A two-helix minibinder against a Dentiscutata erythropus protein

The binder covers a long, helical surface of 21485_t:CDS:1, a Dentiscutata erythropus protein of which the sequence here may be a single domain. Leucines, isoleucines and aromatic rings line this surface, interspersed with asparagines, glutamine, threonines and some charged side chains.

Target sequence: MSNKIFDNYFKNLDKILSINGEITNLQAKLINEFDKLKDLDSTSPEYEELCLNIETNNIILVNLLEEYTDFININTIEGDKYIEEKFNLTNNITKYLLEIKKR

Starting binder, 83 residues: SEEQLRRERAIFREFYAEMFPLQSVFAEVLGELIEAARRFKESGSPSIDDYRDALYKLWVIRVLIVRSQVRAAERLREVEEEE

Here is the predicted structure of the unmutated complex.
Amino acid sequence: MSNKIFDNYFKNLDKILSINGEITNLQAKLINEFDKLKDLDSTSPEYEELCLNIETNNIILVNLLEEYTDFININTIEGDKYIEEKFNLTNNITKYLLEIKKR
Amino acid sequence: SEEQLRRERAIFREFYAEMFPLQSVFAEVLGELIEAARRFKESGSPSIDDYRDALYKLWVIRVLIVRSQVRAAERLREVEEEE
């Protein structure tokens, strides 16, 4: 029974860590792209190409950050809700059994 | 056991209390990143530093989030291994 809570939390944690690694790599790439941009003439075709790459990578980054948030919310909120539901279910079964004995 | 459930509940309550403000700040800084990216597209070079600052803040917040998630996992593992 505790294994189910344990498994769900660790399954979601593995996903969080994976997405976090992807975000870290992409952030490093974006920082490097911004540094290269400072060395380029703003009228050059290389500048334009790099700006398009930055825009593309930013879209990917925002999507990763949103997915990361979803899994963080799941692990933070659903784990707590699951424990509360399990505790409440146990109490409700106990109450029902006591009512049967009383009759 | 009832004692294990109480310990697990306490771990999750502390974890939730720690995570709630981190998730709130994360959402705020993510908004800053999106706005900085918009300004970069519109005006170029002057917004780059704002974008870098937002990326740095998000990195710091992600470190704290991961530490909180991992610590809660370690505490749950300890409860499981004791009984």

Every structure and every effect on binding described here is computed, and none is measured. Each variant makes one substitution in the incumbent, the best design up to that point, and is compared with it.

The first variant has valine in place of Leu55, a residue of the binder's second helix that rests against target Gln27 and hydrogen bonds to it through its backbone. After this substitution, the binder is predicted to hold the target far more loosely than the incumbent does. No reliable bound arrangement emerges. Valine is shorter and less comfortable in a helix, so it may both leave a gap and disturb that backbone.

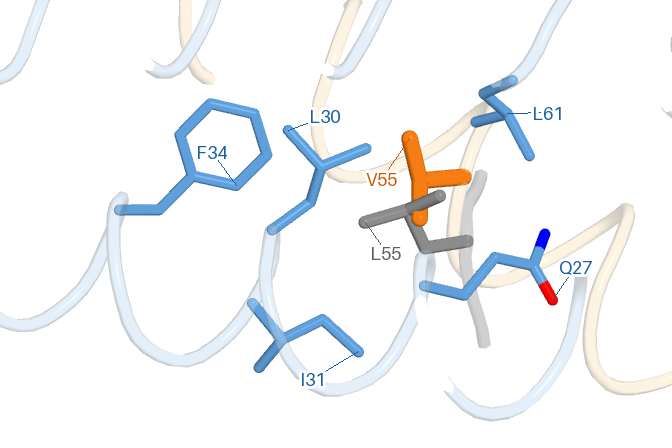
Valine in place of binder Leu55 near target Gln27, Ile31 and Phe34, with the old side chain gray, the new one orange and target residues blue. Each close-up shows one of several predicted models, with close polar atoms joined by dashes; the text goes by what most predictions agree on, which may be fewer bonds.

Next comes isoleucine in place of Phe15, which lies against target Tyr9 from the binder's first helix. With it, the modelled binder plausibly binds about the same. Isoleucine touches target Thr76 instead, suggesting that the contact between the rings is replaceable.

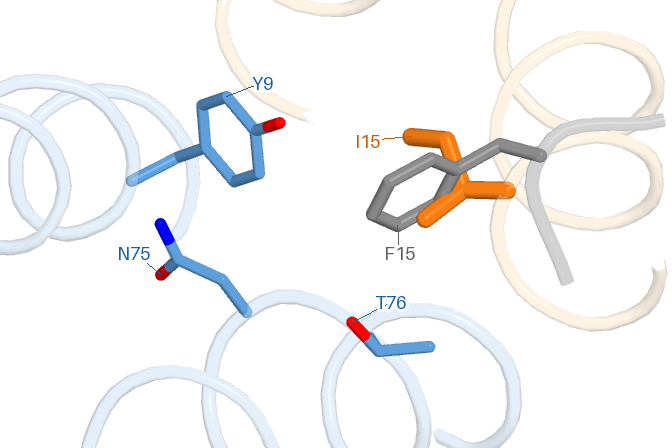
Isoleucine in place of binder Phe15, with target Tyr9, Asn75 and Thr76.

Phenylalanine in place of Gln23 alters a first-helix residue that touches target Ile72 and Thr76 and hydrogen bonds to Asn73. Predicted affinity shows a large decline from the incumbent, and the binder cannot be placed with confidence. The ring cannot supply the hydrogen bond and may be too bulky for this partly polar spot.

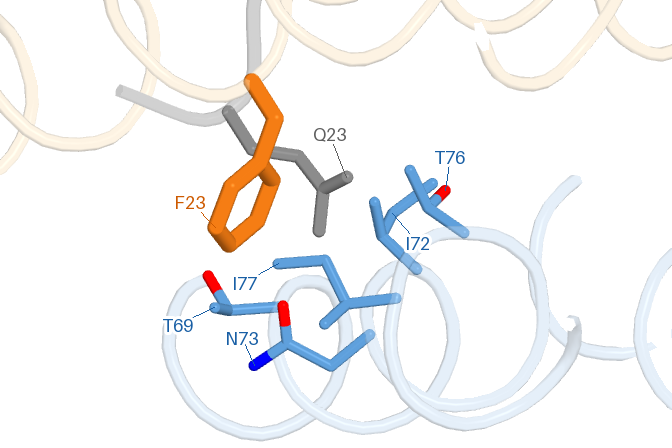
Phenylalanine in place of binder Gln23, with target Ile72, Asn73 and Thr76.

Histidine in place of Ala72 enlarges a second-helix residue that only grazes target Tyr9. The computed verdict is reduced binding. Histidine finds no lasting partner, and although binder Val66 gains contact with target Tyr68, binder Phe15 and Gln69 both lose their hold on Tyr9. The larger side chain probably unsettles the fit around that tyrosine.

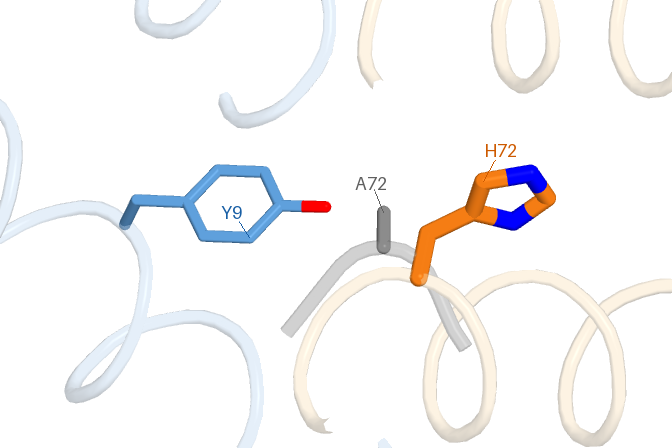
Histidine in place of binder Ala72, beside target Tyr9.

Another variant puts proline in place of Ala72, at the same glancing contact with target Tyr9. The binder is expected to grip more loosely than the incumbent. Proline does meet Tyr9, while binder Phe15 again loses it. Since isoleucine at position 15 gives up that contact harmlessly, a likelier cause is that proline strains the helix. Alanine seems to suit by being both small and helix-friendly.

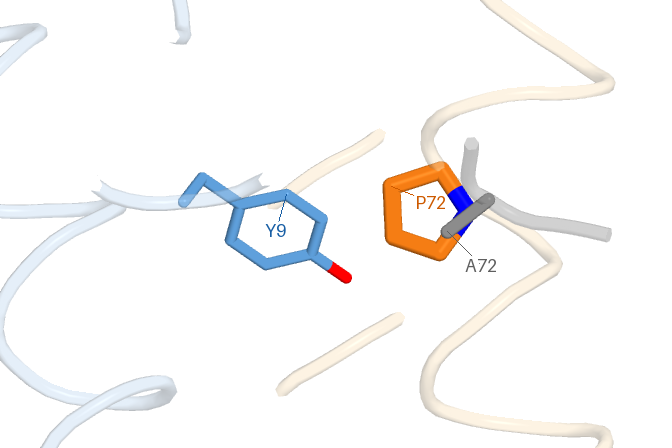
Proline in place of binder Ala72, beside target Tyr9.

Valine in place of Gln69 changes a second-helix residue that touches target Ile72, hydrogen bonds to Asn75 and bonds through its backbone to Tyr9. In the prediction, this binder plausibly binds much worse, and it has no dependable position on the target. Valine presumably lacks both the reach and the polar tip needed for Asn75.

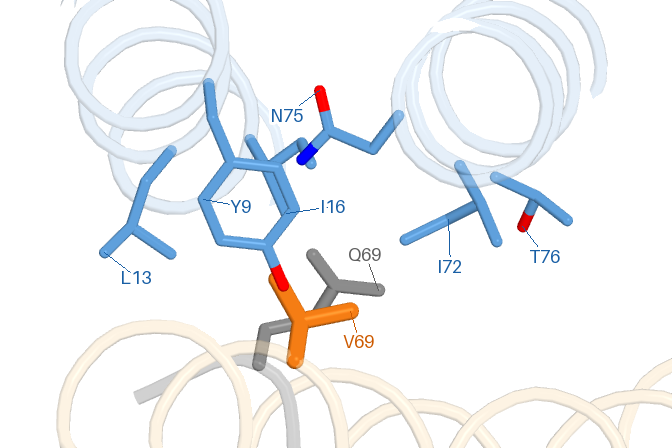
Valine in place of binder Gln69, with target Tyr9, Ile72 and Asn75.

Serine in place of Trp59 removes a large second-helix side chain that merely brushes target Gln27. Predicted affinity shows no real departure from the incumbent. Serine brushes Gln27 too, so the tryptophan's bulk apparently adds little to the interface.

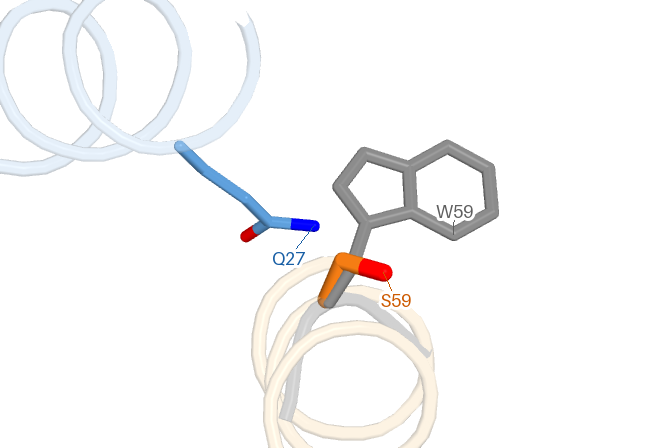
Serine in place of binder Trp59, near target Gln27.

Lysine in place of Arg62 keeps a positive charge midway along the binder's second helix. The arginine hydrogen bonds to target Asn20, its backbone included, and to Thr24 and Gln27, while lying against Ile23 and Tyr68. The modelled verdict is reduced binding. Lysine keeps much of this and adds a backbone bond to Tyr68, but loses the bonds to Gln27 and the Asn20 backbone. Binder Trp59 also takes over from Leu55 in packing against Gln27. Arginine's broad, flat tip probably spans partners that lysine's amine cannot reach together.

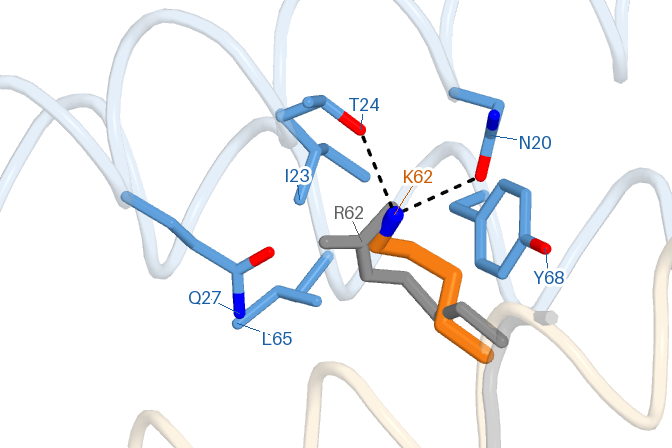
Lysine in place of binder Arg62, with target Asn20, Thr24, Gln27 and Tyr68.

Lysine in place of Arg52 makes the same exchange earlier in that helix, where arginine forms a salt bridge with target Asp35 and sits near the like charge of Lys38. The binder is predicted to hold on more tightly than the incumbent, and this variant becomes the new incumbent. Both the salt bridge and the nearby like charge remain, so the contacts do not explain the gain. The slimmer lysine may simply fit more easily.

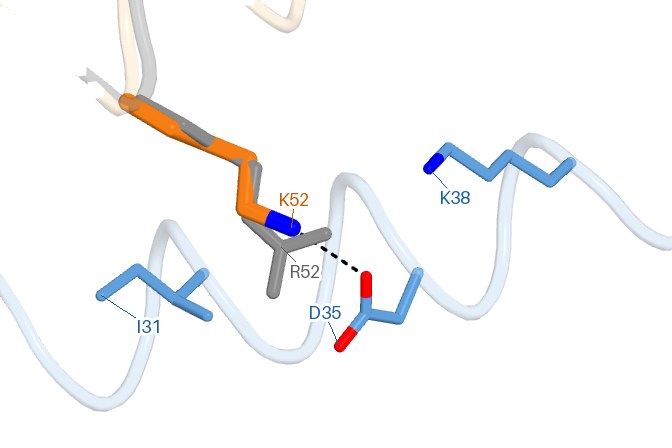
Lysine in place of binder Arg52, with target Ile31, Asp35 and Lys38.

Glutamine in place of Arg62 returns to the binder residue that links target Asn20, Thr24 and Gln27. The modelled binder plausibly binds worse. Glutamine bonds to Asn20 and Gln27 and touches Tyr68, but misses Thr24, Ile23 and the Asn20 backbone. Among other shifts, binder Leu55 loses its backbone bond to Gln27. Like lysine, glutamine recreates only part of the network, which suggests that arginine's shape matters as well as its charge.

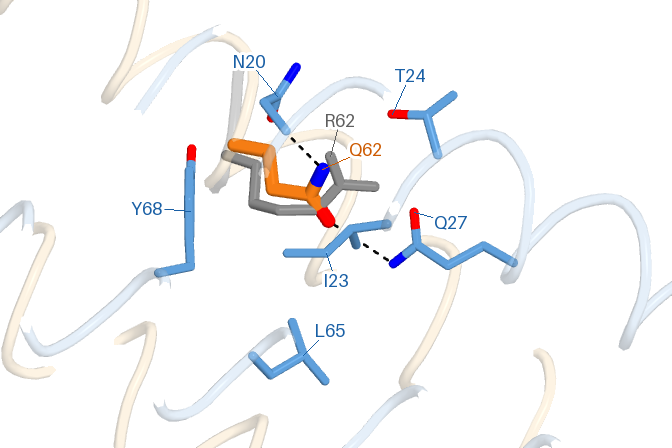
Glutamine in place of binder Arg62, with target Asn20, Ile23, Thr24 and Gln27.

Lysine in place of Tyr56 changes a second-helix residue with only a faint contact to target Gln27. Computed affinity declines from the incumbent. Lysine makes no persistent contact, and the losses are distant: binder Glu8 and Gln23 drop hydrogen bonds to target Tyr82 and Thr76, and binder Phe15 moves from Tyr9 to Thr76. The effect may be indirect, as nothing local accounts for it.

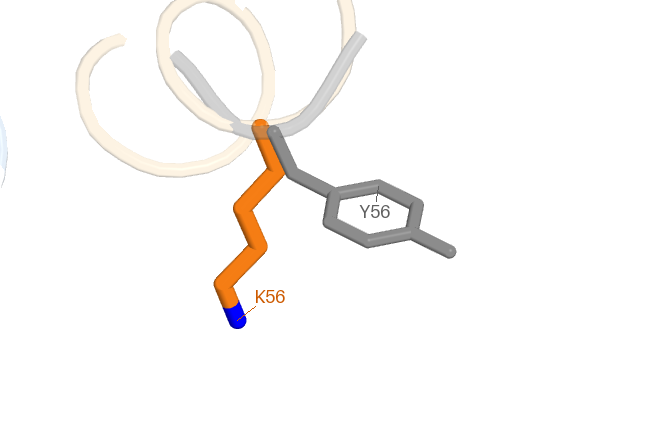
Lysine in place of binder Tyr56, with no target residue near enough to be drawn.

Tyrosine in place of Val70 adds a ring where the binder's second helix lightly touches target Leu13 and Leu17. The predicted verdict is greatly reduced binding. Tyrosine settles against Leu17 and binder Gln69 reaches Leu13, but binder Phe15, Phe40 and Val66 lose target Tyr9, Leu37 and Asn20, respectively. Such widespread losses suggest that the ring wedges the partners apart.

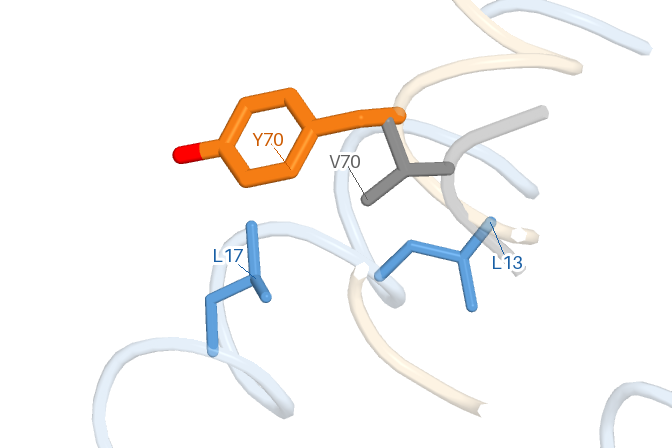
Tyrosine in place of binder Val70, with target Leu13 and Leu17.

Arginine in place of Lys41 alters the end of the binder's first helix, where lysine lies against target Glu55 and forms a salt bridge with it. The binder is expected to hold on about as tightly as the incumbent. Arginine keeps the contact without the salt bridge, so that ion pair seems to contribute little.

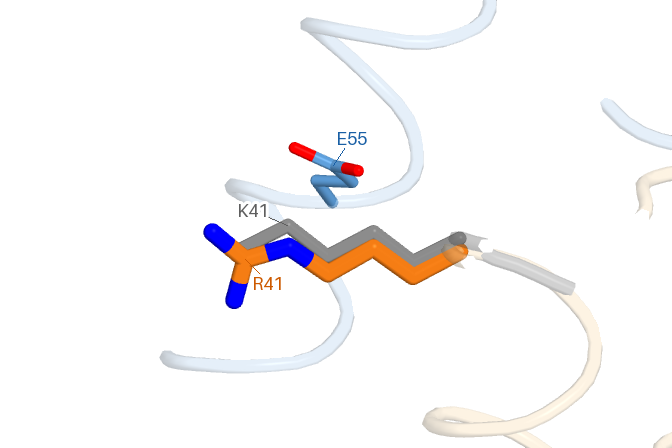
Arginine in place of binder Lys41, beside target Glu55.

Glutamine in place of Tyr51 trims a second-helix residue that presses against target Phe34 and Asn58 and hydrogen bonds to the latter. With it, the modelled binder plausibly binds far better, and the variant becomes the incumbent, keeping Lys52. Glutamine preserves the Phe34 contact and the Asn58 bond. Binder Ala37 now meets target Asn58, and binder Phe40 trades target Phe34 for Cys51 and Glu55, while binder Tyr16 loses target Gly79. The narrower side chain probably lets this end of the first helix settle closer.

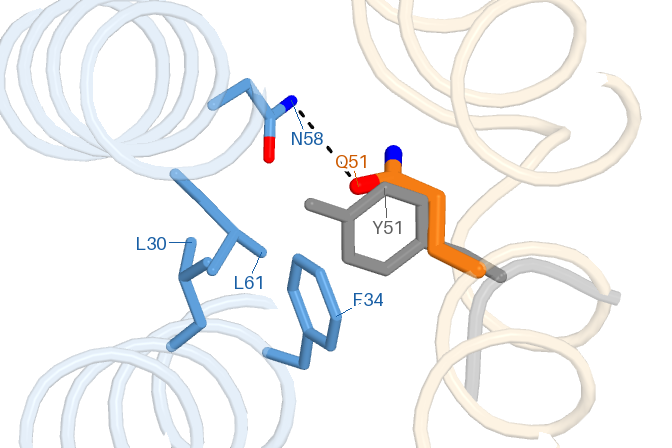
Glutamine in place of binder Tyr51, with target Phe34, Asn58 and Leu61.

Methionine in place of Phe12 changes a first-helix residue lying against target Ile83. Predicted affinity stays about level with the incumbent. Methionine touches Ile83 and Gly79, while binder Gln69 gains a bond to target Thr76 and binder Val70 meets target Leu13. Either hydrophobic side chain seems to serve, and the added contacts bring no clear benefit.

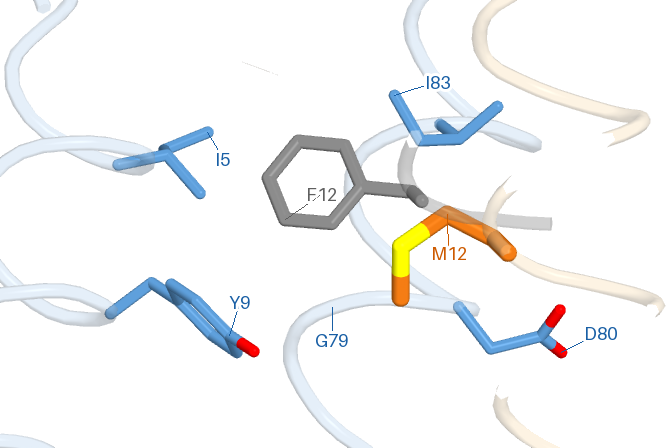
Methionine in place of binder Phe12, with target Gly79, Asp80 and Ile83.

Glutamine in place of Val66 puts a polar group where the binder's second helix touches target Leu17 and Asn20. The computed verdict is essentially unchanged binding. Glutamine keeps Leu17 and hydrogen bonds to Asn20, but the binder shifts. Its Gln69 and Leu76 gain target Leu13 and Phe10, while its Gln23 loses the Asn73 bond and Gln69 loses Ile72 and Asn75. Gains and losses may cancel. This also suggests that lost hydrogen bonds alone do not explain the earlier results at positions 23 and 69.

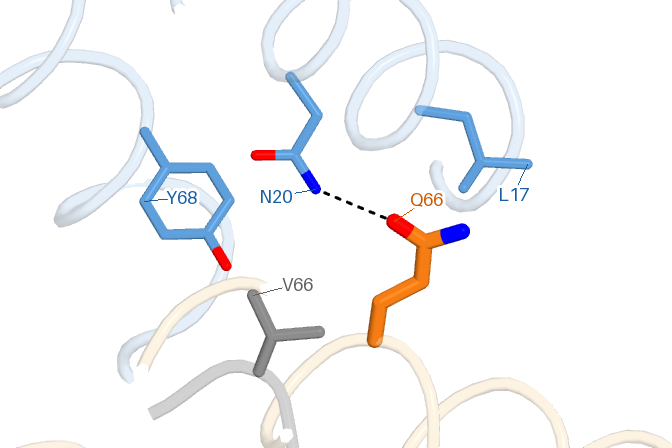
Glutamine in place of binder Val66, with target Leu17, Asn20 and Tyr68.

Isoleucine in place of Arg9 removes a charge early in the binder's first helix, beside target Phe87. The binder is predicted to grip about as tightly as the incumbent. Isoleucine lies against the same ring, so this contact probably needs only a stretch of hydrocarbon, which both residues offer.

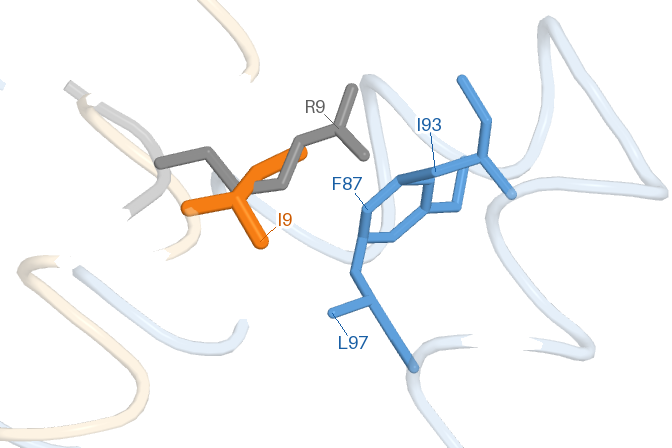
Isoleucine in place of binder Arg9, with target Phe87, Ile93 and Leu97.

Glutamate in place of Asp49 lengthens a second-helix residue with no consistent target partner. The modelled binder plausibly binds about the same. Glutamate forms a salt bridge with target Lys38, and binder Ala73 gains contact with target Tyr9. An ion pair at the edge of the interface may earn little because water competes for both charges.

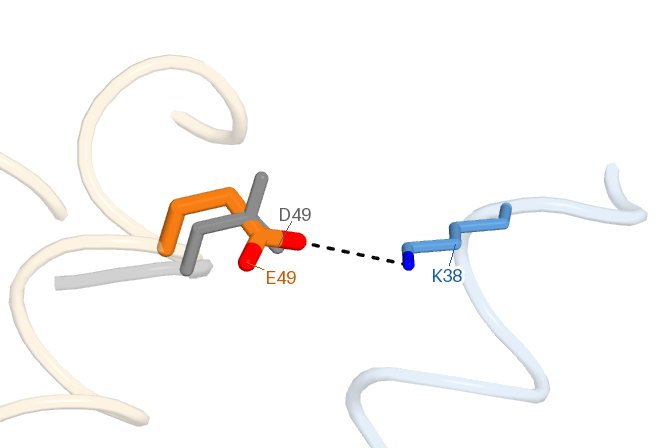
Glutamate in place of binder Asp49, beside target Lys38.

The best design overall carries lysine in place of Arg52 and glutamine in place of Tyr51. It is predicted to bind far better than the starting design, with a confidently modelled interface.

Final binder: SEEQLRRERAIFREFYAEMFPLQSVFAEVLGELIEAARRFKESGSPSIDDQKDALYKLWVIRVLIVRSQVRAAERLREVEEEE

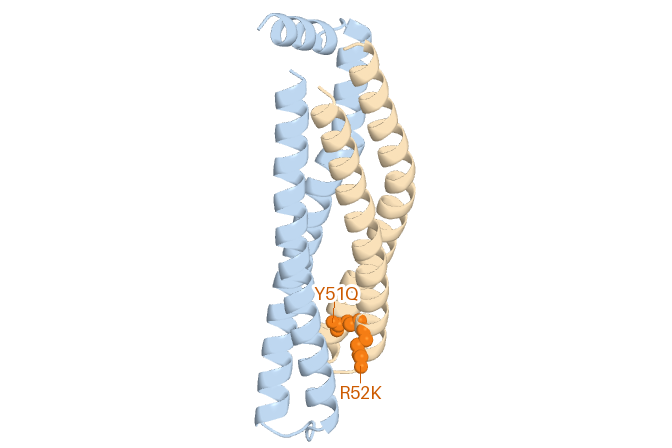
The whole final complex, with the target pale blue, the binder pale orange and side chains that differ from the start as orange spheres.

The predictions favor a binder anchored by Arg62, whose tip spans target Asn20, Thor24 and Gln27, with leucine at position 55 beside Gln27. They favor glutamine at binder positions 23 and 69, where a long, slim side chain can lie along target Ile72 and reach Asn73 or Asn75. They prefer glutamine to tyrosine at binder position 51, facing target Phe34 and Asn58, and lysine to arginine at 52, facing target Asp35. Binder Phe26, Leu30, Ile34, Phe40, Leu58 and Ile65 supply hydrophobic contacts along the target, though no variant tests them.

Binder positions 9, 12, 15, 41, 49, 59 and 66 tolerate the substitutions tried, and an added salt bridge or hydrogen bond does not in itself improve predicted binding. The predictions disfavor rings at binder positions 23 and 70, valine at 55 or 69, lysine or glutamine at 62, histidine or proline at 72, and lysine at 56. On this surface they favor side chains that reach their polar partners without crowding the helices around them.